The starting design is a helical miniprotein of 87 residues, modelled against a SPOR domain-containing protein from Pyramidobacter. It lays its first and third helices along the largely helical N-terminal stretch of the target. All structures and outcomes described here are computed, and none has been measured in an experiment.

Target sequence: MRKSVFLMAVAGVFMGFGWRADHAVKMRKMENVETVTARYVAERAGRKDFFVVDLRGASPGGGQTAAYEVFLTPAQLESSEAAARLKRAGITSDAEIVLRGGSEEQTAAAAKRLLTLLNWNSLVVKRLATEP

Starting binder sequence: PSEAEISYYRDLAIVYIAFAYFLRVLRYLIKKFLEGEDLEEVVKEEKEKAKKKAEELYDSPYEREIFTEEVEANLNTVLALYRMYKQ

Co-folded model of the target and the binder:
């Protein structure tokens, strides 16, 4: 019988879980962007190190923009100048960013780009819920 | 603490809670394995129970997903090993 081989394989596979948990949380940041509400944004608007990045690249209707709002297209985020644009906007590696205005694919790519470009450990990226 | 620290430790706590839940399920799976039961069916049942447990523990769909994905990934690993054993 090979029952003991199965049991040992199970024990071996799960022995390393504790130090892999950190990696699991970080990979979730890359793959599953937490959705937040407009109220979430309103409660945080104007706080230091809180920003909304609008992937449309411009304010809808050309209206007045707030200091915490940053307009960057997906192409601008992928460009070599993305880091400089983020720095000029005051976005640090310790920021909380709420993505707005993109498709699901654009939002996922932007989150991955921001985490890679700035800092996987300290940066928080979430997305604004689309209204029903 | 920063929002990054709050978010990281919240997510990490859920991953650890999911693993603790999984270890209790694993103990049960090992018992059923030694009793000769088909782990394919037992794992299927345990996945449904994990989804219900996530609903009891968390109101947030995001937090529920962390819990269920972590438990299901570990259950799928056990199932993959079980299928290799049965060959």
């Amino acid at each position: 019988m090979r029952k003991s081989v199965f049991l040992m394989a199970v024990a071996g596979v799960f022995m390393g879980f504790g130090w892999r948990a950190d990696h699991a949380v970080k990979m979730r940041k890359m793959e599953n962007v937490e959705t937040v509400t407009a109220r979430y944004v309103a409660e945080r608007a104007g706080r230091k190190d809180f920003f909304v990045v609008d992937l449309r690249g411009a304010s809808p209707g050309g209206g007045q923009t707030a200091a915490y709002e940053v307009f960057l297209t997906p192409a601008q985020l992928e460009s070599s100048e993305a880091a400089a644009r983020l720095k000029r906007a005051g976005i640090t590696s310790d920021a909380e960013i709420v993505l707005r205005g993109g498709s699901e694919e654009q939002t996922a790519a932007a989150a991955k780009r921001l985490l890679t470009l700035l800092n996987w450990n300290s940066l928080v990226v979430k997305r604004l819920a689309t209204e029903p | 603490p920063s929002e990054a620290e709050i978010s990281y430790y919240r997510d990490l706590a859920i991953v650890y809670i999911a693993f603790a839940y999984f270890l209790r399920v694993l103990r049960y799976l090992i018992k059923k394995f030694l009793e000769g039961e088909d782990l394919e069916e037992v794992v299927k049942e345990e996945k449904e129970k994990a989804k219900k447990k996530a609903e009891e523990l968390y109101d947030s769909p995001y937090e529920r997903e962390i819990f269920t994905e972590e438990v299901e990934a570990n259950l799928n690993t056990v199932l993959a090993l079980y299928r290799m054993y049965k060959q």

Binder Phe33, Leu81, Tyr82 and Tyr85 gather around target Phe6, while binder Phe19, Phe22, Thr77 and Val78 surround target Phe14. Further along, binder Leu12 rests on target Ala21 and Val25, and binder Tyr62 on target Asn32 and Glu34. Salt bridges join binder Glu3 to target Lys126, binder Arg10 to target Glu34, and binder Glu65 and Glu69 to target Arg28. Every swap below is made in the binder, and each candidate is compared with the current lead, the best design so far.

The first candidate carries E65K and N74E, and predicted affinity rises. Both sites lie in helix 3. Glu65 gives up its salt bridge with target Arg28, and the new lysine lies against target Asn32. Asn74, which rested on target Phe14, becomes a glutamate that pairs with target Arg20. That new charge pair may help, but the two effects cannot be separated. This candidate becomes the current lead.

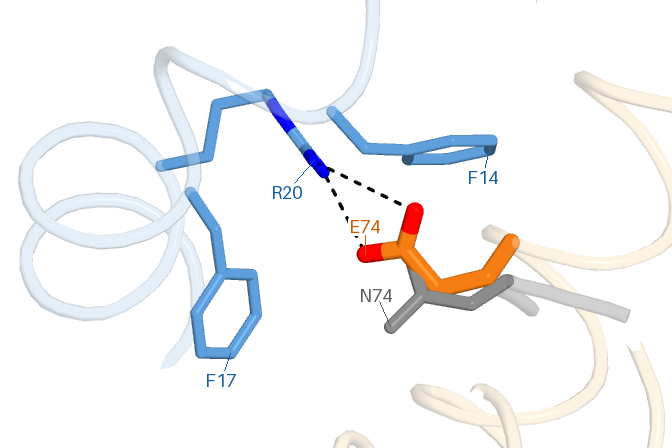
N74E near target Phe14, Phe17 and Arg20, with the old side chain in gray, the new one in orange and target residues in blue. Each close-up shows one of several predicted models, with close polar atoms joined by dashes; the description keeps to bonds found in a majority of the models.

With E3A and Y62F, predicted affinity holds about level. In helix 1, alanine loses the salt bridge to target Lys126 but also removes a negative charge from beside target Glu96, so the effects may offset. In helix 3, phenylalanine keeps tyrosine's packing on target Asn32 and Glu34, though the contact with Val33 and a backbone hydrogen bond to Asn32 disappear. The tyrosine hydroxyl seems dispensable in this pairing. The lead is unchanged.

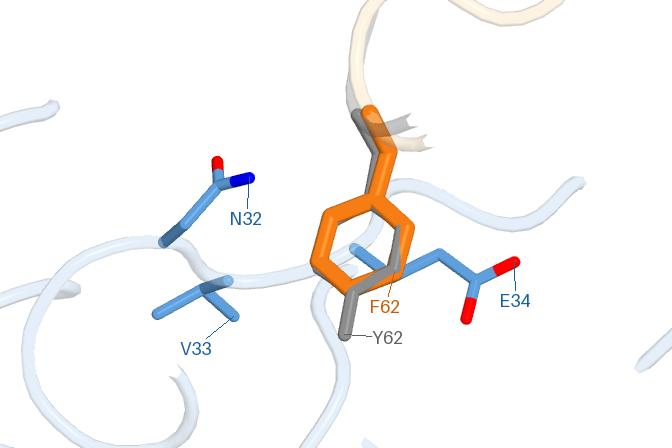
Y62F beside target Asn32, Val33 and Glu34.

Combining I30M and Y62M makes predicted affinity fall. Met30, in helix 1, keeps the old contact with target Leu7 and adds Phe6. Met62, however, finds no stable partner where tyrosine covered the target loop from Asn32 to Glu34, and binder Arg10 loses its salt bridge to that glutamate. A flexible chain may be a poor substitute for a flat ring here. Neither swap is kept.

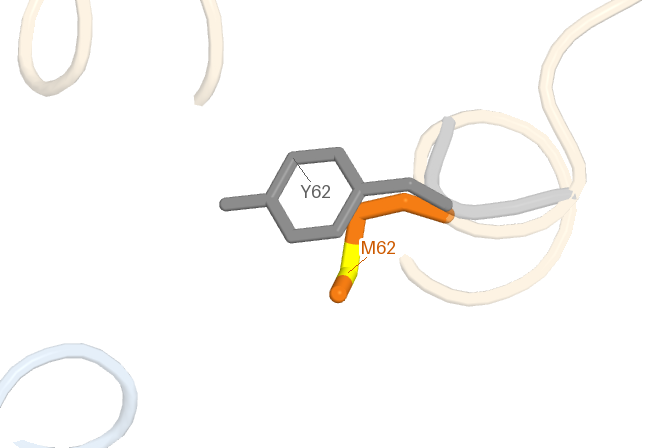
Y62M, with the old binder laid onto the new pose and no target residue close enough to be drawn.

The next candidate has L26Y and E70Y, and its predicted affinity falls sharply. The model cannot place it with confidence, so only the old contacts offer clues. Leu26, in helix 1, sat against target Val10 and Phe14, and Glu70, in helix 3, formed a salt bridge with target Arg28. Tyrosine could crowd the first site and cannot supply the charge at the second. The lead stands.

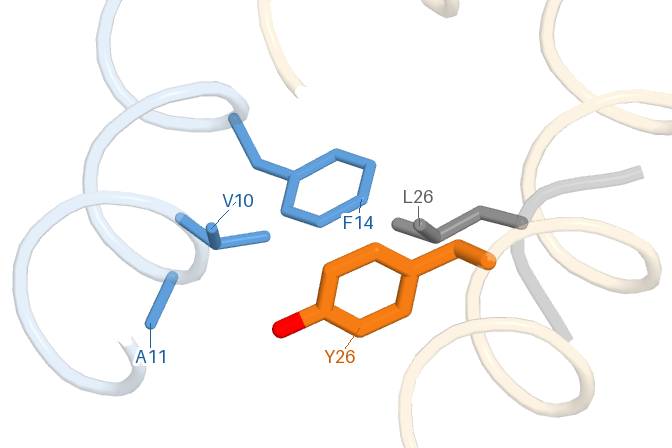
L26Y near target Val10, Ala11 and Phe14.

Y62N, E70Q and Y85F, all in helix 3, bring a fall in predicted affinity. Asn62 leaves the target loop and hydrogen-bonds to target Arg28, while neutral Gln70 loses its salt bridge to that arginine and only grazes target Phe17 and Ala24. Phe85 keeps target Phe6 but shifts from the target's first residues toward Val5 and Ala9. Any of these changes could contribute, and all are discarded.

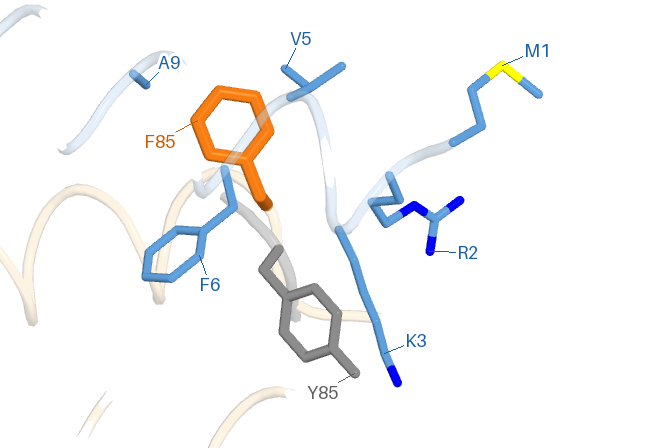
Y85F among target Met1, Arg2, Lys3, Val5, Phe6 and Ala9.

When F19R is made alone, predicted affinity rises. The phenylalanine in helix 1 lay against target Phe14 and Phe17. Arginine instead packs against target Trp19 and hydrogen-bonds to its backbone, while binder Val15 and Tyr16 lose contact with Phe17. Arginine probably suits this target loop because its long stem can lie along a ring while its tip donates hydrogen bonds. The swap joins the current lead.

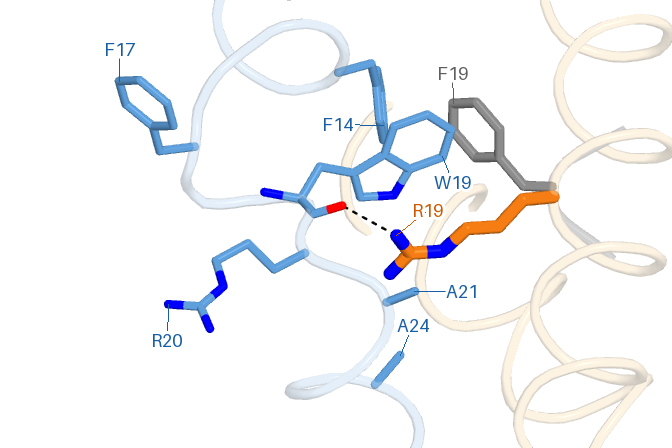
F19R with target Phe14, Phe17, Trp19, Arg20, Ala21 and Ala24.

After the single swap E40D, predicted affinity falls steeply. This position in helix 2 has no lasting contact with the target as either residue, and the small shifts elsewhere do not explain the result. Aspartate favors helices less than glutamate does, so an effect on the binder's own fold is possible. Glu40 stays.

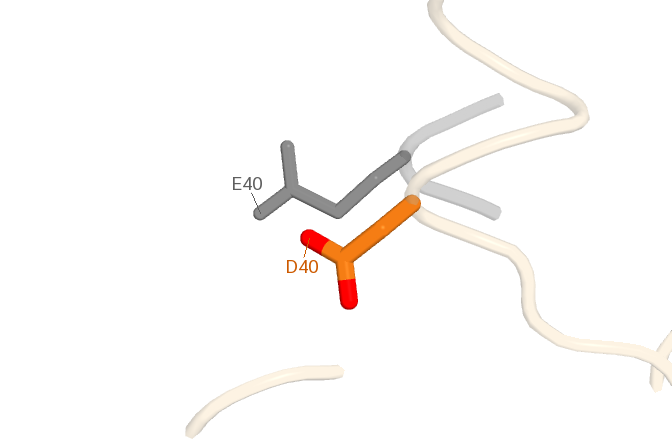
E40D, with no target residue close enough to be drawn.

For E46Q, A73Y and M84F together, predicted affinity falls. Position 46, in helix 2, is away from the target before and after. In helix 3, Ala73 only brushed target Arg28, and the larger tyrosine reaches target Arg20, while Phe84 loses methionine's faint contact with target Met1. Binder Val15 also leaves target Ala24, and binder Ile66 leaves target Asn32. No single cause stands out, and the lead is retained.

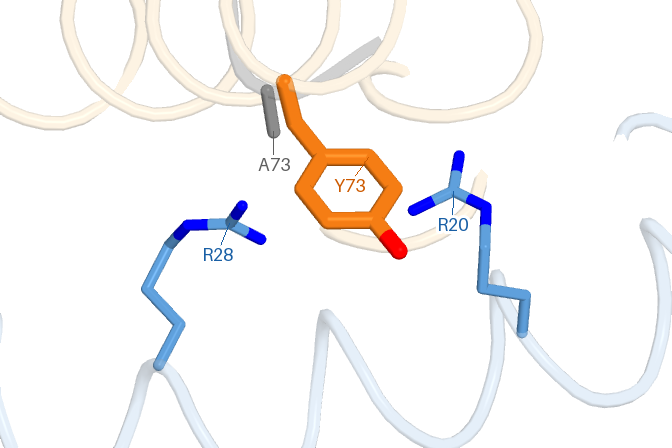
A73Y near target Arg20 and Arg28.

A candidate bearing R19D, R27L and Y62D shows a large fall in predicted affinity. No reliable placement emerges for it. Arg27, in helix 1, had no regular partner on the target, but Arg19 held target Trp19 and Tyr62 covered the loop ending at target Glu34. Aspartate is probably too short for either role, and at position 62 it could also repel Glu34. The swaps are dropped.

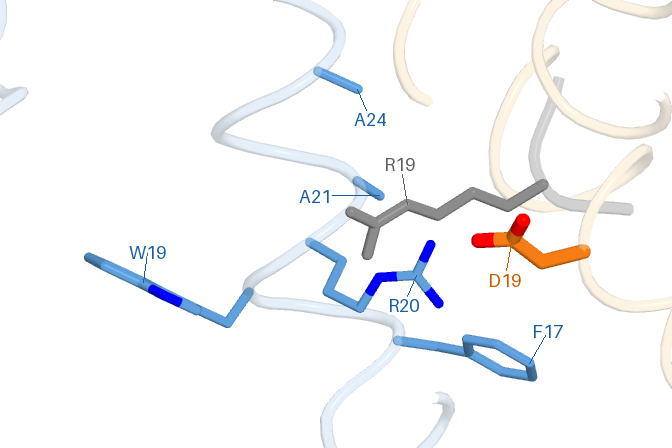
R19D near target Phe17, Trp19, Arg20, Ala21 and Ala24.

Pairing Y62H with E74L sends predicted affinity far down. His62 hydrogen-bonds to target Asn32 and touches Glu34, but loses tyrosine's contact with Val33. In the current lead, Glu74 packs on target Phe14 and Trp19 and hydrogen-bonds to the tryptophan. Leucine cannot make that bond and lies on target Phe17 instead. Either swap could be responsible, and neither is adopted.

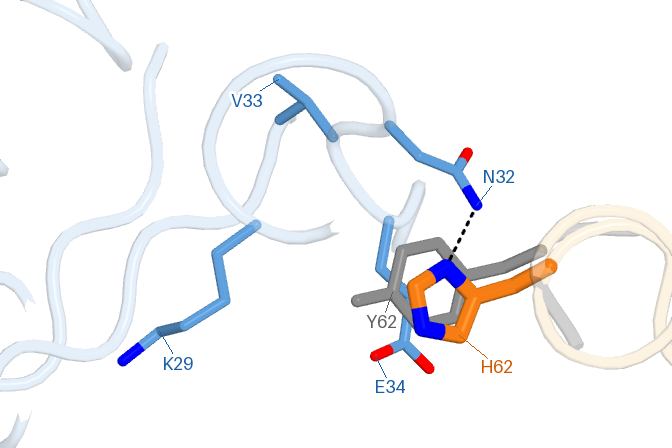
Y62H beside target Lys29, Asn32, Val33 and Glu34.

With Y62H on its own, predicted affinity falls sharply. The binder's position on the target becomes uncertain, so there are no new contacts to read. This swap alone is enough for a large loss, which leaves the effect of E74L unresolved. Considering every residue tried at position 62, the packing along target Asn32 to Glu34 appears to need a six-membered aromatic ring. Tyr62 remains.

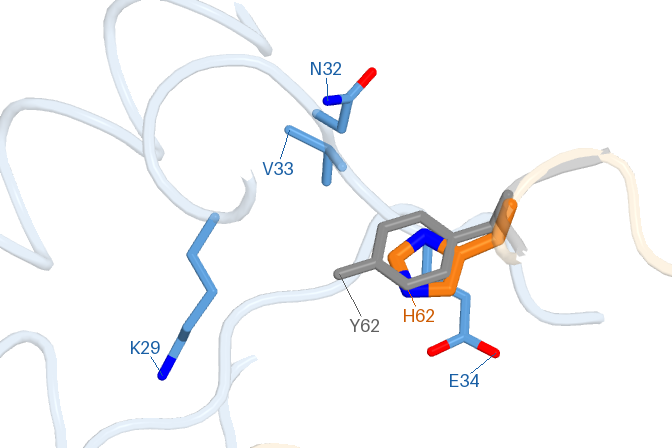
Y62H laid onto the earlier design's pose, near target Lys29, Asn32, Val33 and Glu34.

Y16W, F22L and L23R alter helix 1, and predicted affinity falls a long way. Trp16 keeps tyrosine's contact with target Ala21 and adds Gly18. Phe22 and Leu23 both packed on target Trp19, but their replacements leave it: Leu22 turns to target Phe17, and Arg23 to Phe14 and Phe17. Losing this cover for the tryptophan and setting a charge among nonpolar rings are plausible costs, though neither is isolated. The lead carries on unaltered.

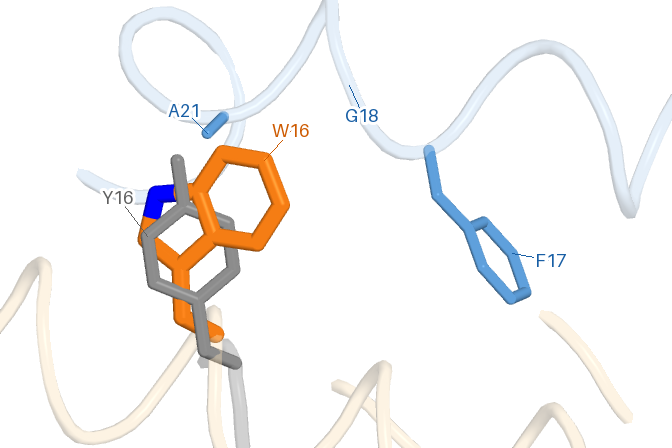
Y16W beside target Phe17, Gly18 and Ala21.

The charge reversal E74K, made alone, lowers predicted affinity. Lysine still packs on target Phe14 and Trp19, but glutamate's hydrogen bond to Trp19 is gone. A carboxylate can accept such a bond whereas lysine's amino group can only donate, which suggests that packing is just part of this residue's role. Glu74 is kept.

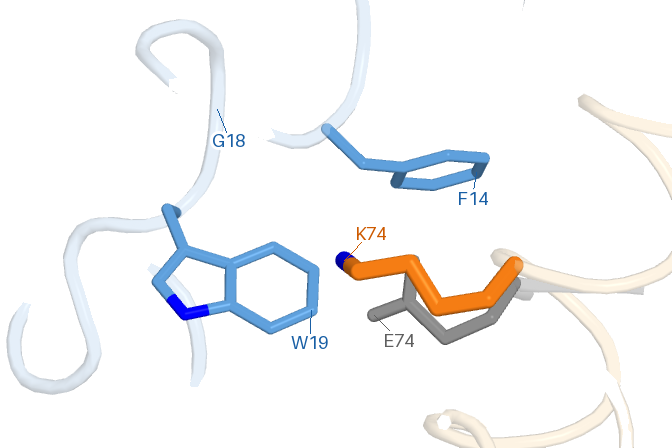
E74K with target Phe14, Gly18 and Trp19.

Predicted affinity falls with the single swap L12R. Leucine in helix 1 spanned target Ala21 and Val25, whereas arginine touches only Val25, and nearby binder Val15 loses target Ala24. These small nonpolar side chains offer a charge no partner, which probably makes leucine the closer match. The lead keeps Leu12.

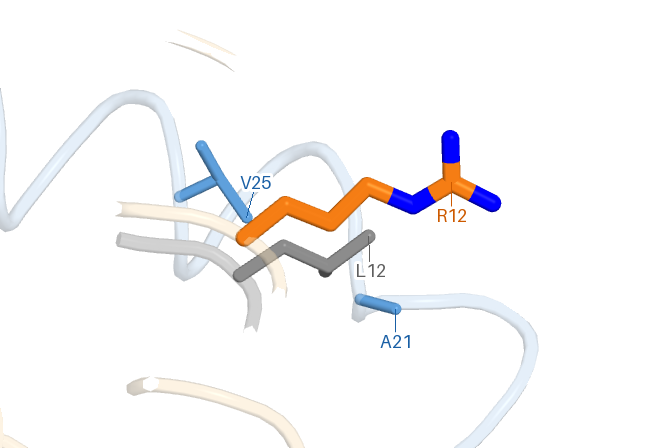
L12R beside target Ala21 and Val25.

The candidate with Y16N, S60D and A73Y raises predicted affinity. Asn16 only skims target Ala21, on which tyrosine packed. Loop residue Ser60 had no settled contact, and aspartate there sits near the like charge of target Glu34. Neither change is an obvious benefit. Tyr73 now packs on target Met27, where alanine merely brushed Arg28, and binder Leu26 gains target Phe14 while binder Lys65 gains a hydrogen bond to target Asn32. These additions may explain the rise, but A73Y also appeared in an unsuccessful candidate, contacting Arg20, so it cannot take the credit alone. All three swaps enter the current lead.

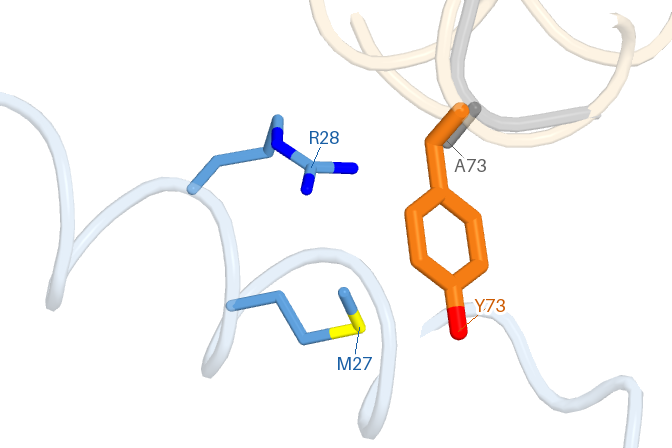
A73Y beside target Met27 and Arg28.

R19I and K65H produce a steep fall in predicted affinity. Ile19 abandons target Trp19 for Phe17 and Ala21, and its side chain cannot replace arginine's hydrogen bond. His65 hardly reaches target Asn32, to which lysine was bonded. Binder Phe22 loses Trp19 too, and new polar contacts from helix 1 to target Asp22 and Lys29 apparently do not compensate. Both swaps are rejected.

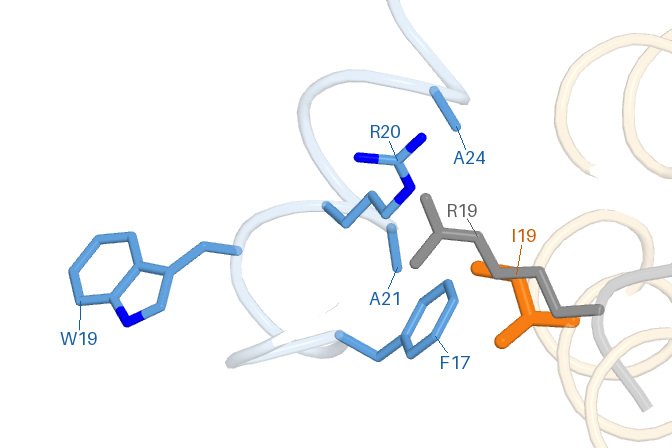
R19I near target Phe17, Trp19, Arg20, Ala21 and Ala24.

With N76D and M84F in helix 3, predicted affinity is essentially unchanged. Position 76 makes no sustained target contact with either side chain. Phe84 packs on target Met1, which methionine only grazed, but added contact at the tip of the target chain brings no evident gain in this pairing. The lead stays as it is.

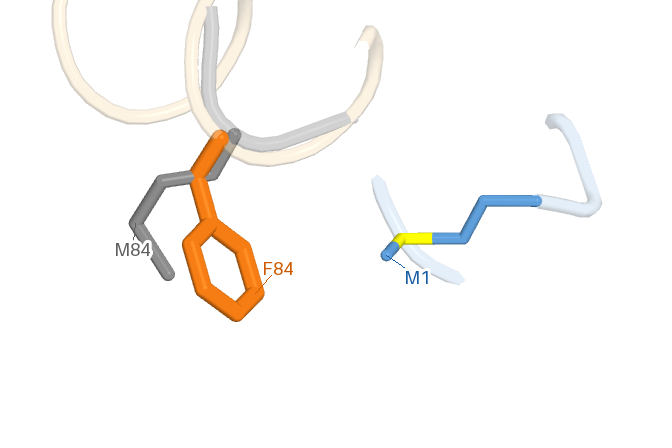
M84F beside target Met1.

The best design overall is therefore the lead carrying Y16N, F19R, S60D, E65K, A73Y and N74E. Its predicted affinity is far above that of the starting design, and its interface is modelled with confidence.

Final binder sequence: PSEAEISYYRDLAIVNIARAYFLRVLRYLIKKFLEGEDLEEVVKEEKEKAKKKAEELYDDPYERKIFTEEVEYELNTVLALYRMYKQ

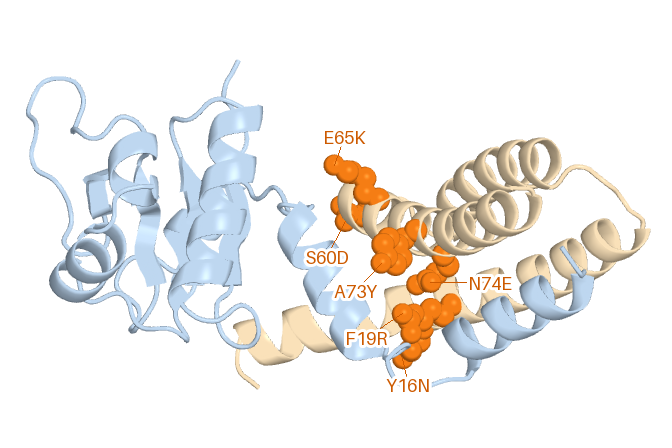
The whole final complex, with the target in pale blue, the binder in pale orange and the side chains that differ from the start as orange spheres.

For this target, the predictions favor a long nonpolar face with a few well-placed polar groups. Binder Leu26, Ile30, Phe33, Val78, Leu81, Tyr82 and Tyr85 cover the target from Phe6 to Phe14, although none is tested alone. Around target Trp19, the favored arrangement has arginine at binder position 19 to bond to the backbone, glutamate at 74 to accept a hydrogen bond, and Phe22 and Leu23 for packing. Position 12 suits a nonpolar residue against target Ala21 and Val25, and position 62 suits tyrosine, or perhaps phenylalanine, along target Asn32 to Glu34. Evidence from combined swaps more tentatively supports binder Lys65 at target Asn32, Glu70 at target Arg28 and Tyr73 at target Met27.

The predictions argue against a positive charge at binder positions 12 or 74, histidine or a nonaromatic residue at 62, and combinations that pull the binder away from target Trp19. They also disfavor aspartate at position 40, so a residue outside the interface should not be assumed free to change.